# A helical minibinder against a putative Fis-like DNA-binding protein

A glutamate interrupts the largely hydrophobic helical face of this target, a putative Fis-like DNA-binding protein from Gammaproteobacteria. A 92-residue minibinder lies across that face, mainly through its second and third helices.

Target sequence: MNGKLLKVHTKDALDNYFDNLNGQKPGDLYSLVLGQVEEPLFKVVMNYTNGNQSRASQILGINRGTLRKKLKTYSITS

Starting binder: EEEEEEAEAAAEEEEEDDEGVSPPTKQLRKARRSFRRTLARLVKRIEKAQEKAAGGDKKAKKALDKLMKRLYKLADDFADRLAELIEELKKS

Modelled complex:
């Protein structure tokens, strides 16, 4: 179920990436695709921990500073 | 040179001790690491093929199409795996 929605978002992100190659550096393709997968994952984990960033970072295996940055990047409120 | 992205990913500062971590959490961390490695290698191949295809190389255009399909499948398979691991986490 989440895989189908994720596939649509990834296609849109890739289309945008290639459209922007004509005159500007569009950014890291790795980070673009990783973000499409991480955003729904982080939303689910944050909900599971009731907004507890310390618990979420432990589950995800990343430090709290990195988690905070990614949450801001993905516009995930808690 | 091409390995710089993995080095950047490894710069994360996190407690890496998995001793007190539940099995679903350990599996989730492993799946994320495996995905990031595979994604990095695939993206590199895509960028290389894209540059050649932009120069008119028809073989590179065909290779790029195949690599893009693999990228979509990789992301889709990972999302399915994550959904399974999240369900296991909730049960524990």
């Amino acid at each position: 179920m989440n895989g189908k929605l994720l596939k649509v978002h990834t296609k849109d992100a890739l289309d945008n990436y290639f459209d922007n190659l004509n005159g500007q550096k569009p950014g890291d393709l790795y980070s673009l695709v990783l973000g499409q997968v991480e955003e729904p994952l982080f939303k689910v984990v944050m909900n599971y921990t009731n907004g507890n960033q310390s618990r979420a970072s432990q589950i995800l295996g990343i430090n709290r500073g990195t988690l905070r940055k990614k949450l801001k990047t993905y516009s995930i409120t808690s | 040179e091409e390995e710089e992205e993995e080095a950047e990913a490894a710069a994360e500062e996190e407690e890496e001790d998995d001793e007190g971590v539940s099995p679903p959490t350990k599996q989730l961390r492993k799946a994320r690491r495996s995905f990031r490695r595979t994604l990095a290698r695939l993206v590199k191949r895509i960028e290389k093929a894209q540059e050649k295809a932009a120069g008119g190389d028809k073989k590179a255009k065909k290779a790029l199409d195949k690599l893009m399909k693999r990228l979509y499948k990789l992301a889709d398979d990972f999302a399915d795996r994550l959904a399974e691991l999240i369900e296991e986490l909730k049960k524990s």

All structures and changes in binding are computed predictions, and none is confirmed by experiment. Each round mutates the running best and is compared with it. Mutated residues belong to the binder, and the partners they contact belong to the target.

## The edge around Glu38 and Gly61

Round 1 combines Arg29→Met and Leu82→Ile. Arg29 hydrogen-bonds to the Gln58 backbone and touches Gly61, while Leu82 rests on Leu41. The pair is predicted to bind worse and is dropped. Both nonpolar contacts survive, but methionine cannot make the hydrogen bond, a plausible cost. The binder's Arg32 also loses its bond to the Leu60 backbone and approaches the target's like-charged Lys70.

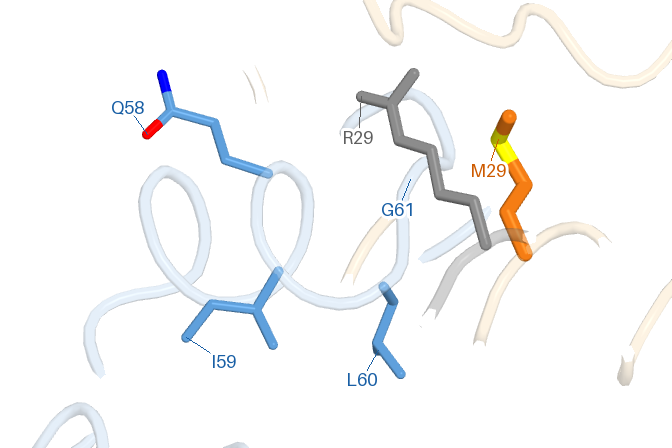
Arg29→Met beside Gln58 and Gly61, with the old side chain gray, the new one orange and target residues blue. These views use one predicted model apiece and draw its polar contacts as dashes; a bond that most other predictions lack is treated as absent in the text.

Round 2 makes Glu14→Ile, in a loop touching Asn63, and Arg36→Lys, against Leu34. Predicted affinity is essentially unchanged, so neither is kept. Ile14 adds a backbone-to-backbone bond with Asn63 and Lys36 still meets Leu34, suggesting that both positions tolerate substitution.

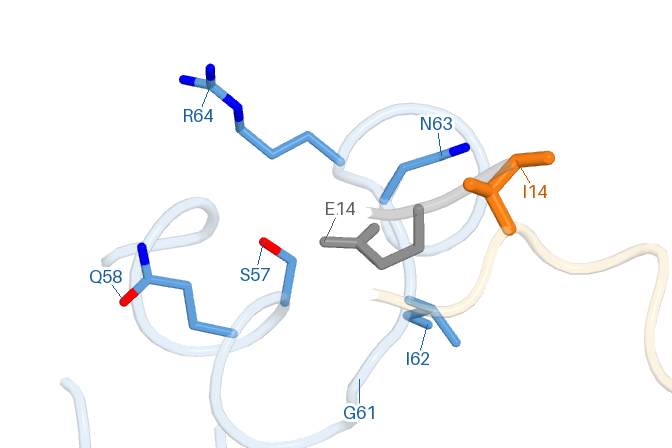
Glu14→Ile near Ile62, Asn63 and Arg64.

Round 3 tests Glu12→Asp, Glu14→Gln and Ala40→Leu. Glu12 has no steady partner, Glu14 touches Asn63, and Ala40 faces Tyr30. The calculation shows no preference, and the running best stands. Asp12 grazes Thr66, Gln14 hydrogen-bonds to Asn63, and Leu40 stays on Tyr30. Bonds at this probably exposed edge may barely repay the water they displace.

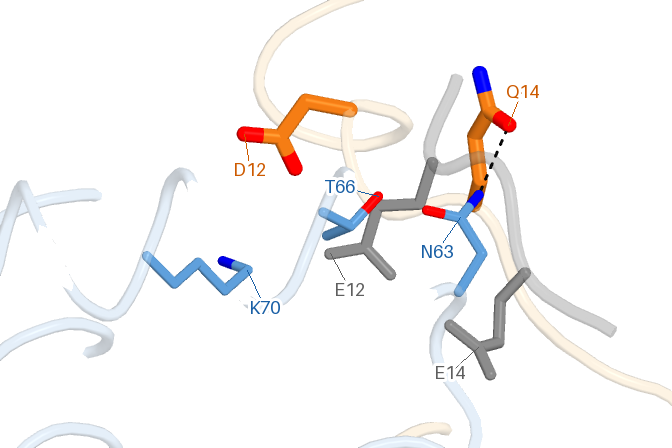
Glu14→Gln and Glu12→Asp near Asn63, Thr66 and Lys70, with the old binder laid onto the new pose.

Round 4 introduces Glu12→Gln, Arg32→Lys and Asp80→Gln. Only Arg32 has steady partners: it forms a salt bridge with Glu38, lies against Leu41 and bonds to the Leu60 backbone. The set is expected to reduce affinity and is discarded. Lys32 touches Leu41 and Leu60 but makes neither polar interaction, so arginine's longer reach and branched head probably matter.

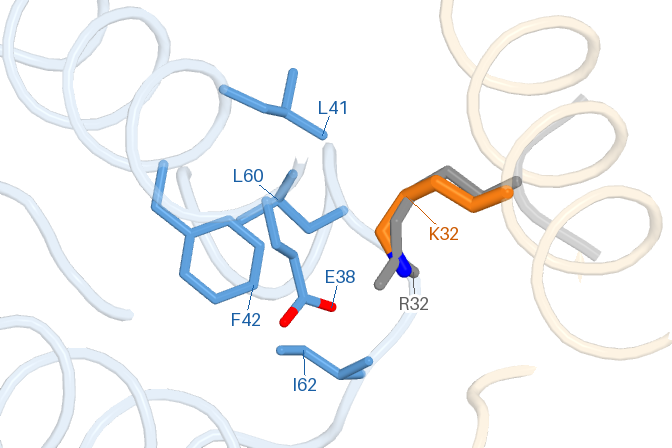
Arg32→Lys among Glu38, Leu41 and Leu60.

## The third helix and the flanking loop

In round 5, Ala79→Leu alters a contact with Leu6, and Leu89→Ile alters a residue that touches Tyr48 and Ile59 and bonds to Tyr48 through its backbone. The modelled interface improves, and this becomes the running best. Leu79 reaches Leu6, Lys7 and Val37, whereas Ile89 only brushes its partners. Filling the space between two target helices is the likelier benefit, although neither mutation is tested alone.

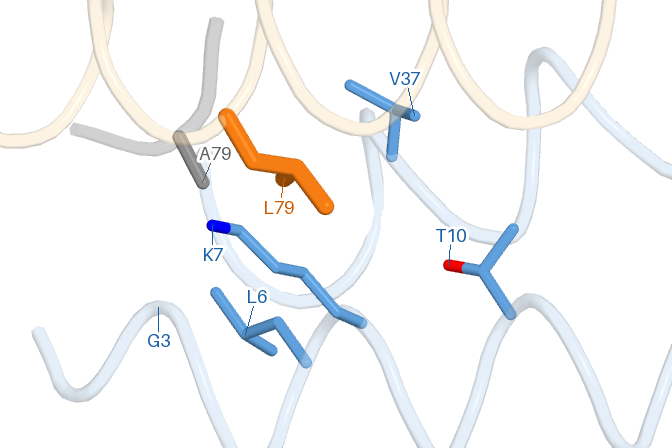
Ala79→Leu among Leu6, Lys7 and Val37.

Round 6 brings Glu15→Leu, Ile89→Val and Lys90→Asn. Glu15 skims Gly61 and Ile62, Ile89 skims Tyr48 and Ile59, and Lys90 lies on Tyr48. The calculation disfavors the variant, which is set aside. Leu15 settles against Gly61, Ile62 and Asn63 with a backbone bond to Gly61, Val89 meets Ile59, and Asn90 retains Tyr48. The binder's Leu28 leaves Ile59, but the contacts offer no clear explanation.

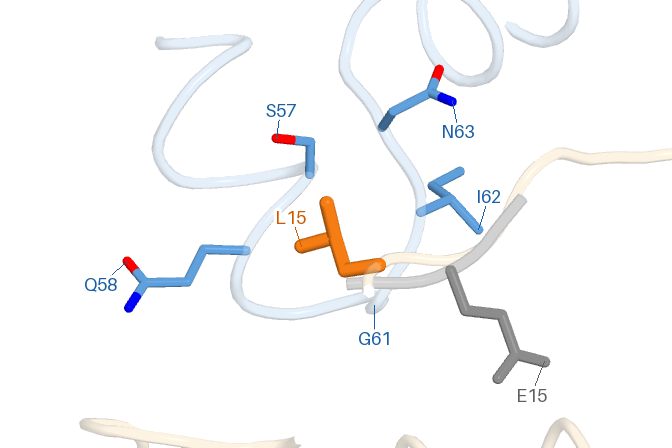
Glu15→Leu alongside Gly61, Ile62 and Asn63.

## The central hydrophobic face and its borders

Round 7 applies Glu15→Asp near Gly61 and Ile62, Phe35→Leu on Leu34 and Val37, and Glu47→Asp on Pro26. Predicted binding weakens, and none is retained. Both aspartates make only glancing contacts, and Leu35 keeps Val37 but loses Leu34. The broad phenyl ring may be needed to span both.

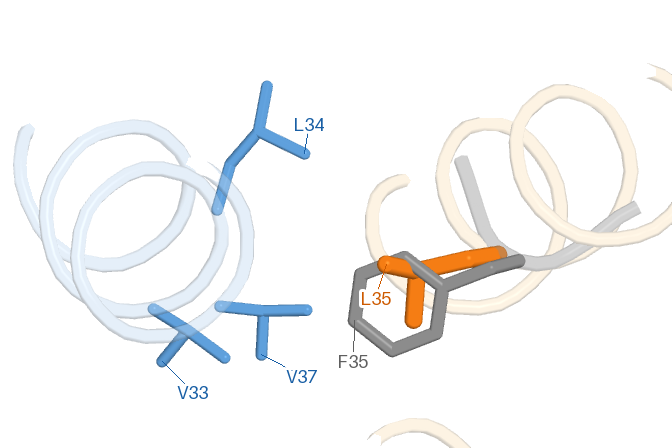
Phe35→Leu facing Val33, Leu34 and Val37.

Round 8 pairs Leu82→Met, on Leu41, with Ala83→Gly, which replaces a residue lacking a steady partner. The modelled interface holds level, leaving the running best in place. Met82 preserves the Leu41 contact and Gly83 grazes Met1. A flexible hydrophobic chain appears to serve about as well as leucine at 82.

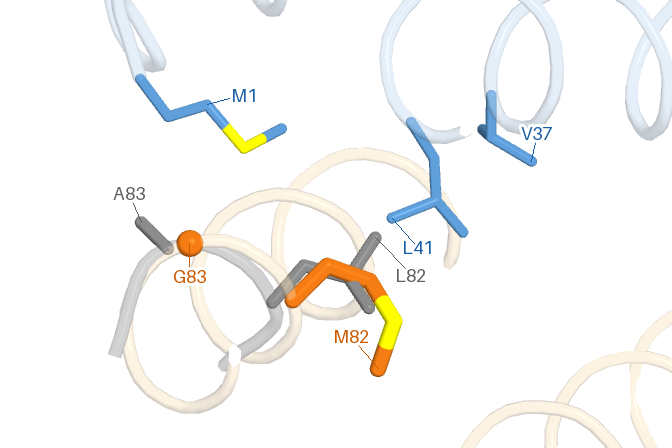
Leu82→Met and Ala83→Gly near Met1, Val37 and Leu41.

Round 9 comprises Leu39→Ser, Ile46→Tyr and Tyr72→Glu. Leu39 covers Tyr30, Val33 and Leu34; Ile46 meets Phe18 and Leu29; Tyr72 lies along Lys11 and Leu14 and hydrogen-bonds to Asp15. The design is predicted to bind far worse and is rejected. Ser39 retains only a faint Tyr30 contact, Tyr46 only Leu29, and Glu72 shifts to Phe18. The binder's Leu71 also leaves Leu14 and Val33. Lost hydrophobic burial probably dominates, and an acid may be unwelcome near Asp15.

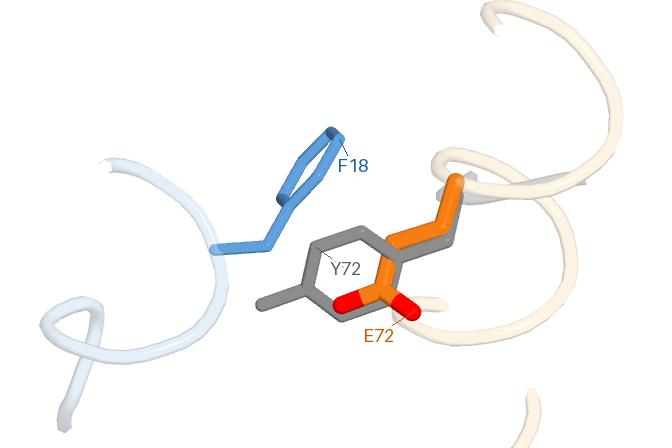
Tyr72→Glu beside Phe18, with the old binder laid onto the new pose.

Round 10 makes Phe35→Lys, Glu47→Val and Gln50→Asn. Phe35 spans Leu34 and Val37, Glu47 touches Pro26, and Gln50 brushes Tyr17, Phe18 and Leu21. Expected affinity falls sharply, so the set is abandoned. Val47 keeps Pro26 and Asn50 meets Phe18, but Lys35 has no steady partner. As in round 7, uncovering the nonpolar patch beneath Phe35 is a likely cause.

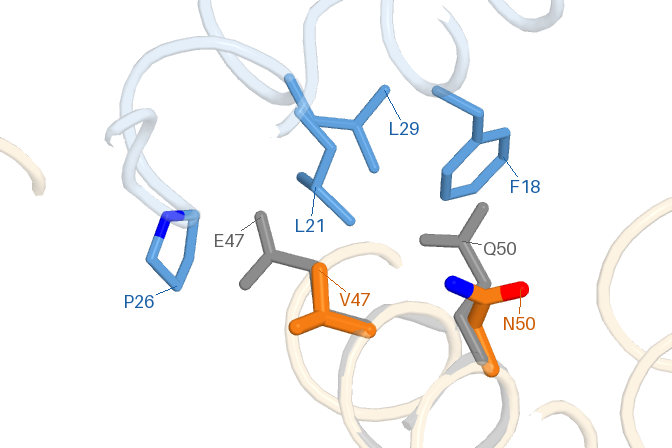
Glu47→Val and Gln50→Asn near Phe18, Leu21 and Pro26, with the old binder laid onto the new pose.

Round 11 tries Asp76→Pro, Leu82→Phe and Ile89→Thr. Asp76 forms a salt bridge with Lys7, Leu82 sits on Leu41, and Ile89 lightly touches Tyr48 and Ile59. The modelled interface deteriorates greatly, and the variant goes no further. Pro76 touches Lys7 without the bridge, Phe82 extends to Val45, and Thr89 only skims Tyr48. Proline may distort the third helix, while the larger ring may crowd the binder's Ile86 off Leu41.

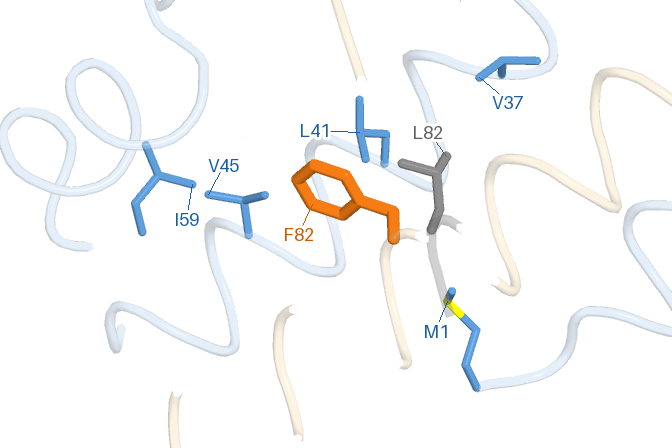
Leu82→Phe near Val37, Leu41 and Val45.

Round 12 combines Arg36→Gln, which replaces light contacts with Tyr30 and Leu34, Ala40→Ile on Tyr30, and Glu47→Asn on Pro26. No real change in affinity is predicted, and none is adopted. Gln36 meets Leu34, Ile40 remains on Tyr30, and Asn47 bonds to the Pro26 backbone. The binder's Phe35 slips off Leu34, perhaps offsetting any gain.

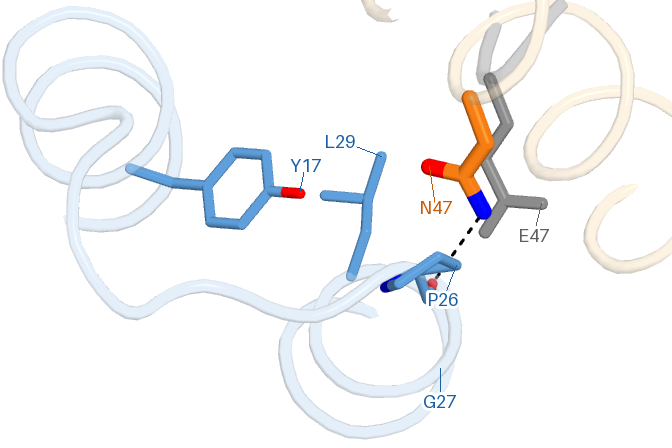
Glu47→Asn beside Pro26 and Gly27.

## Contacts across both binding helices

Round 13 introduces Arg29→Lys, Leu71→Asn and Ile86→Leu. Arg29 bonds to the Gln58 backbone, Leu71 nestles among Leu14, Leu29 and Val33, and Ile86 rests on Leu41. The calculation strongly disfavors the combination, which is dropped. Lys29 loses the bond, Asn71 merely grazes Val33, and Leu86 makes only loose contacts. A small polar amide probably cannot fill the hydrophobic hollow at 71.

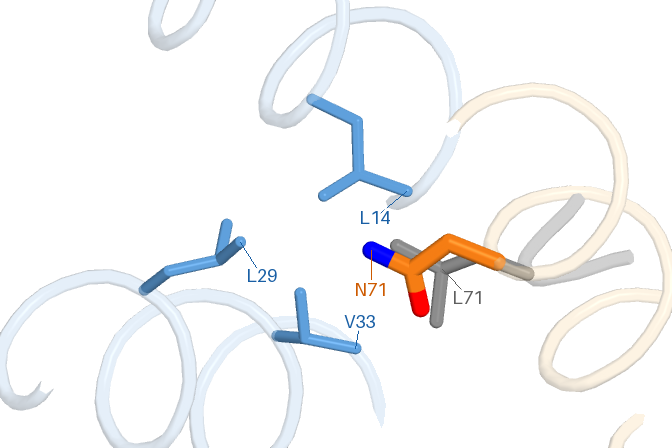
Leu71→Asn among Leu14, Leu29 and Val33.

Round 14 tests Thr25→Ala, Arg36→Met and Ala83→Val. Thr25 touches Ile59, Arg36 brushes Tyr30 and Leu34, and Ala83 has no steady partner. The set is expected to enhance affinity and is carried forward. Ala25 only skims Ile59, but Met36 lies against Leu34, Val83 reaches Met1, and the binder's Leu28 and Ile86 gain Leu41 and Val44, respectively. Added nonpolar contact may outweigh the loss of the bond from the binder's Arg32 to Leu60 and its approach to Lys70.

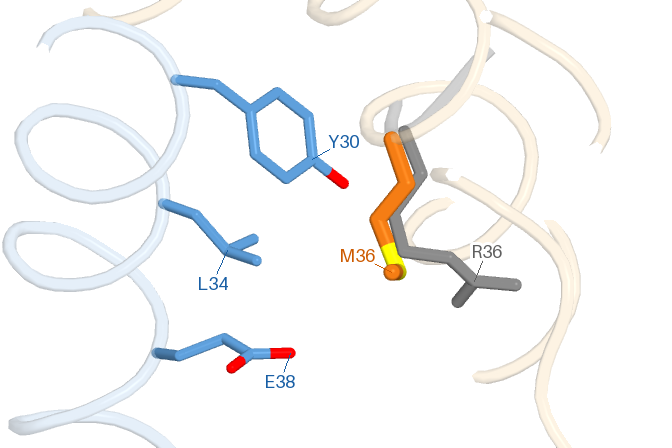
Arg36→Met near Tyr30, Leu34 and Glu38.

Round 15 makes Arg29→Met, Leu71→Tyr and Leu79→Phe. Arg29 bonds to the Gln58 backbone; Leu71 contacts Leu14, Phe18, Leu29 and Val33; Leu79 contacts Leu6, Lys7 and Val37. Predicted binding is far worse, and the running best is unchanged. The binder cannot be placed reliably, so its new contacts are unknown. The rings may be too large for spaces that leucine already fills.

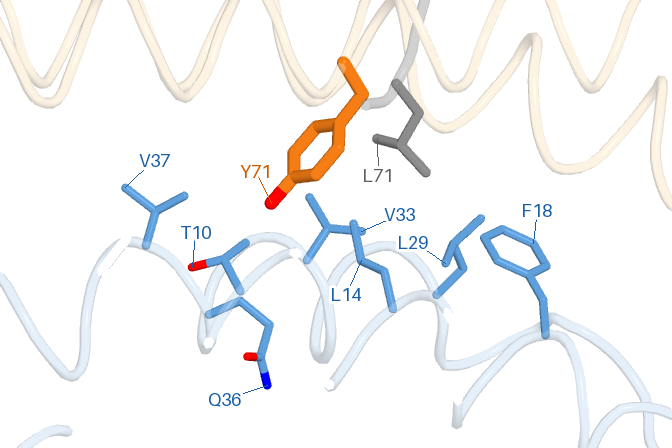
Leu71→Tyr with Leu14, Phe18, Leu29 and Val33.

Round 16 applies Glu6→Ala, Arg29→Gln and Asp76→Tyr. Glu6 has no steady partner, Arg29 engages the Gln58 backbone and Gly61, and Asp76 touches Lys7. The calculation favors this design, making it the running best. Ala6 remains out of contact and Tyr76 lies against Lys7. Gln29 bonds to the backbones of Gln58 and Ile59 and touches Ile59, Leu60 and Gly61, while the binder's Gly20 gains a backbone bond to Arg55. A neutral amide plausibly fits this helix end more closely than arginine, though the credit is shared.

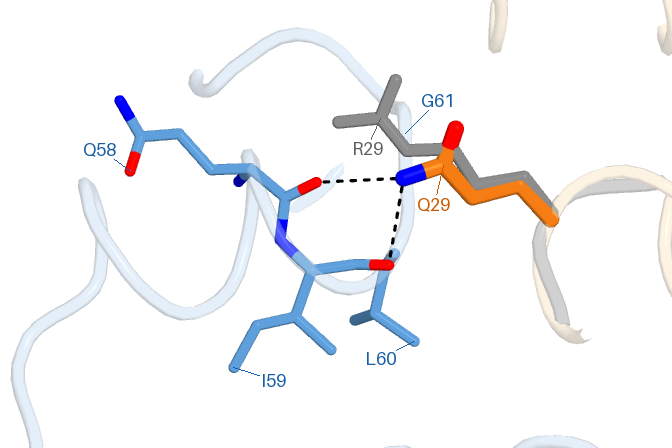
Arg29→Gln against Gln58, Ile59, Leu60 and Gly61.

Round 17 involves Gln29→Arg, Tyr76→Glu and Leu79→Met. Gln29 engages the stretch from Gln58 to Gly61, Tyr76 touches Lys7, and Leu79 joins Leu6, Lys7 and Val37. The changes are expected to reduce affinity greatly and are not kept. Arg29 retains only Gln58 and Gly61, Met79 loses Lys7, and the bond from the binder's Gly20 to Arg55 disappears. Glu76 forms a salt bridge with Lys7, which apparently cannot compensate for the looser fit.

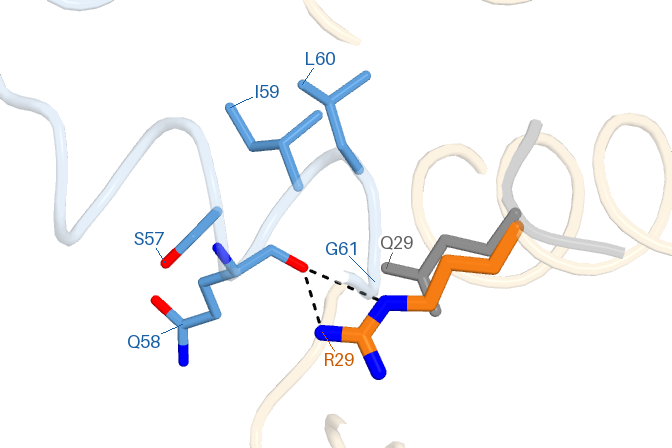
Gln29→Arg beside Gln58, Ile59 and Gly61.

Round 18 combines Ala40→Trp, Tyr72→Met and Ile86→Arg. Ala40 faces Tyr30; Tyr72 covers Lys11, Leu14 and Phe18 and hydrogen-bonds to Asp15; Ile86 meets Met1, Leu41 and Val44. The modelled interface deteriorates severely, and the variant is discarded. The binder adopts a different pose, with Trp40 out of steady contact, Met72 on Ile59 and Leu60, and Arg86 on Tyr30. Removing an aromatic anchor and putting charge on a nonpolar patch may both undermine the original arrangement.

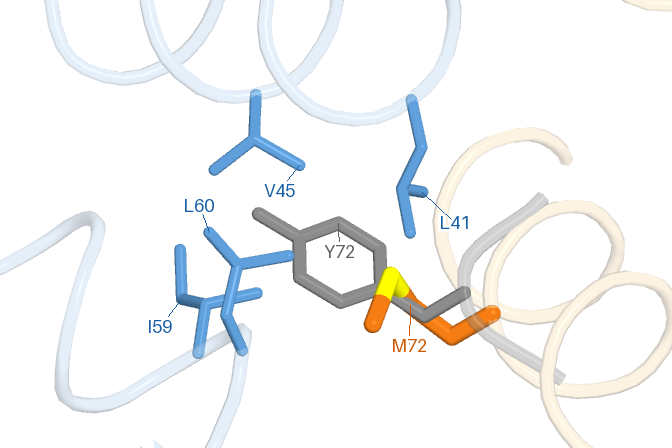
Tyr72→Met near Ile59 and Leu60, with the old binder laid onto the new pose.

## The interface as a whole

The best design overall is that of round 16, which also carries the mutations of rounds 5 and 14. It is predicted to bind far better than the start, with a confidently modelled interface.

Final binder: EEEEEAAEAAAEEEEEDDEGVSPPAKQLQKARRSFMRTLARLVKRIEKAQEKAAGGDKKAKKALDKLMKRLYKLAYDFLDRLVELIEEIKKS

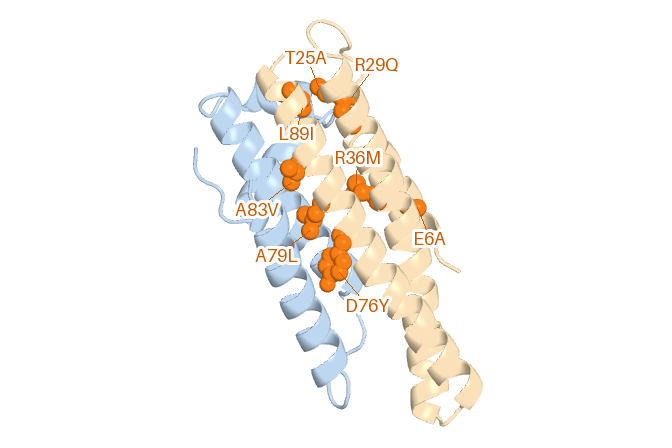
The final complex, with the target pale blue, the binder pale orange and side chains that differ from the start as orange spheres.

The predictions favor a continuous hydrophobic surface, although every round changes several residues and individual roles remain inferences. On the binder, Phe35 and Leu39 cover the target's Tyr30 to Val37 stretch, Leu71 fills the hollow at Leu14, Leu29 and Val33, and Leu79 spans Leu6 and Val37. Aliphatic residues at binder positions 82, 83 and 86 cover the target's Met1, Leu41 and Val44, and methionine suits 36.

Among the binder's polar anchors, the calculation favors Gln29 for the target backbone at Gln58 and Ile59, Arg32 for Glu38, and Tyr72 for Asp15 and its nonpolar surroundings. Tyr76 on the target's Lys7 belongs to the preferred set, whereas extra hydrogen bonds from binder positions 14 and 47 bring no evident gain. The predictions argue against polar or charged residues at 35, 39, 71 and 86, rings at 71, 79 and 82, replacement of Tyr72, and proline within the third helix.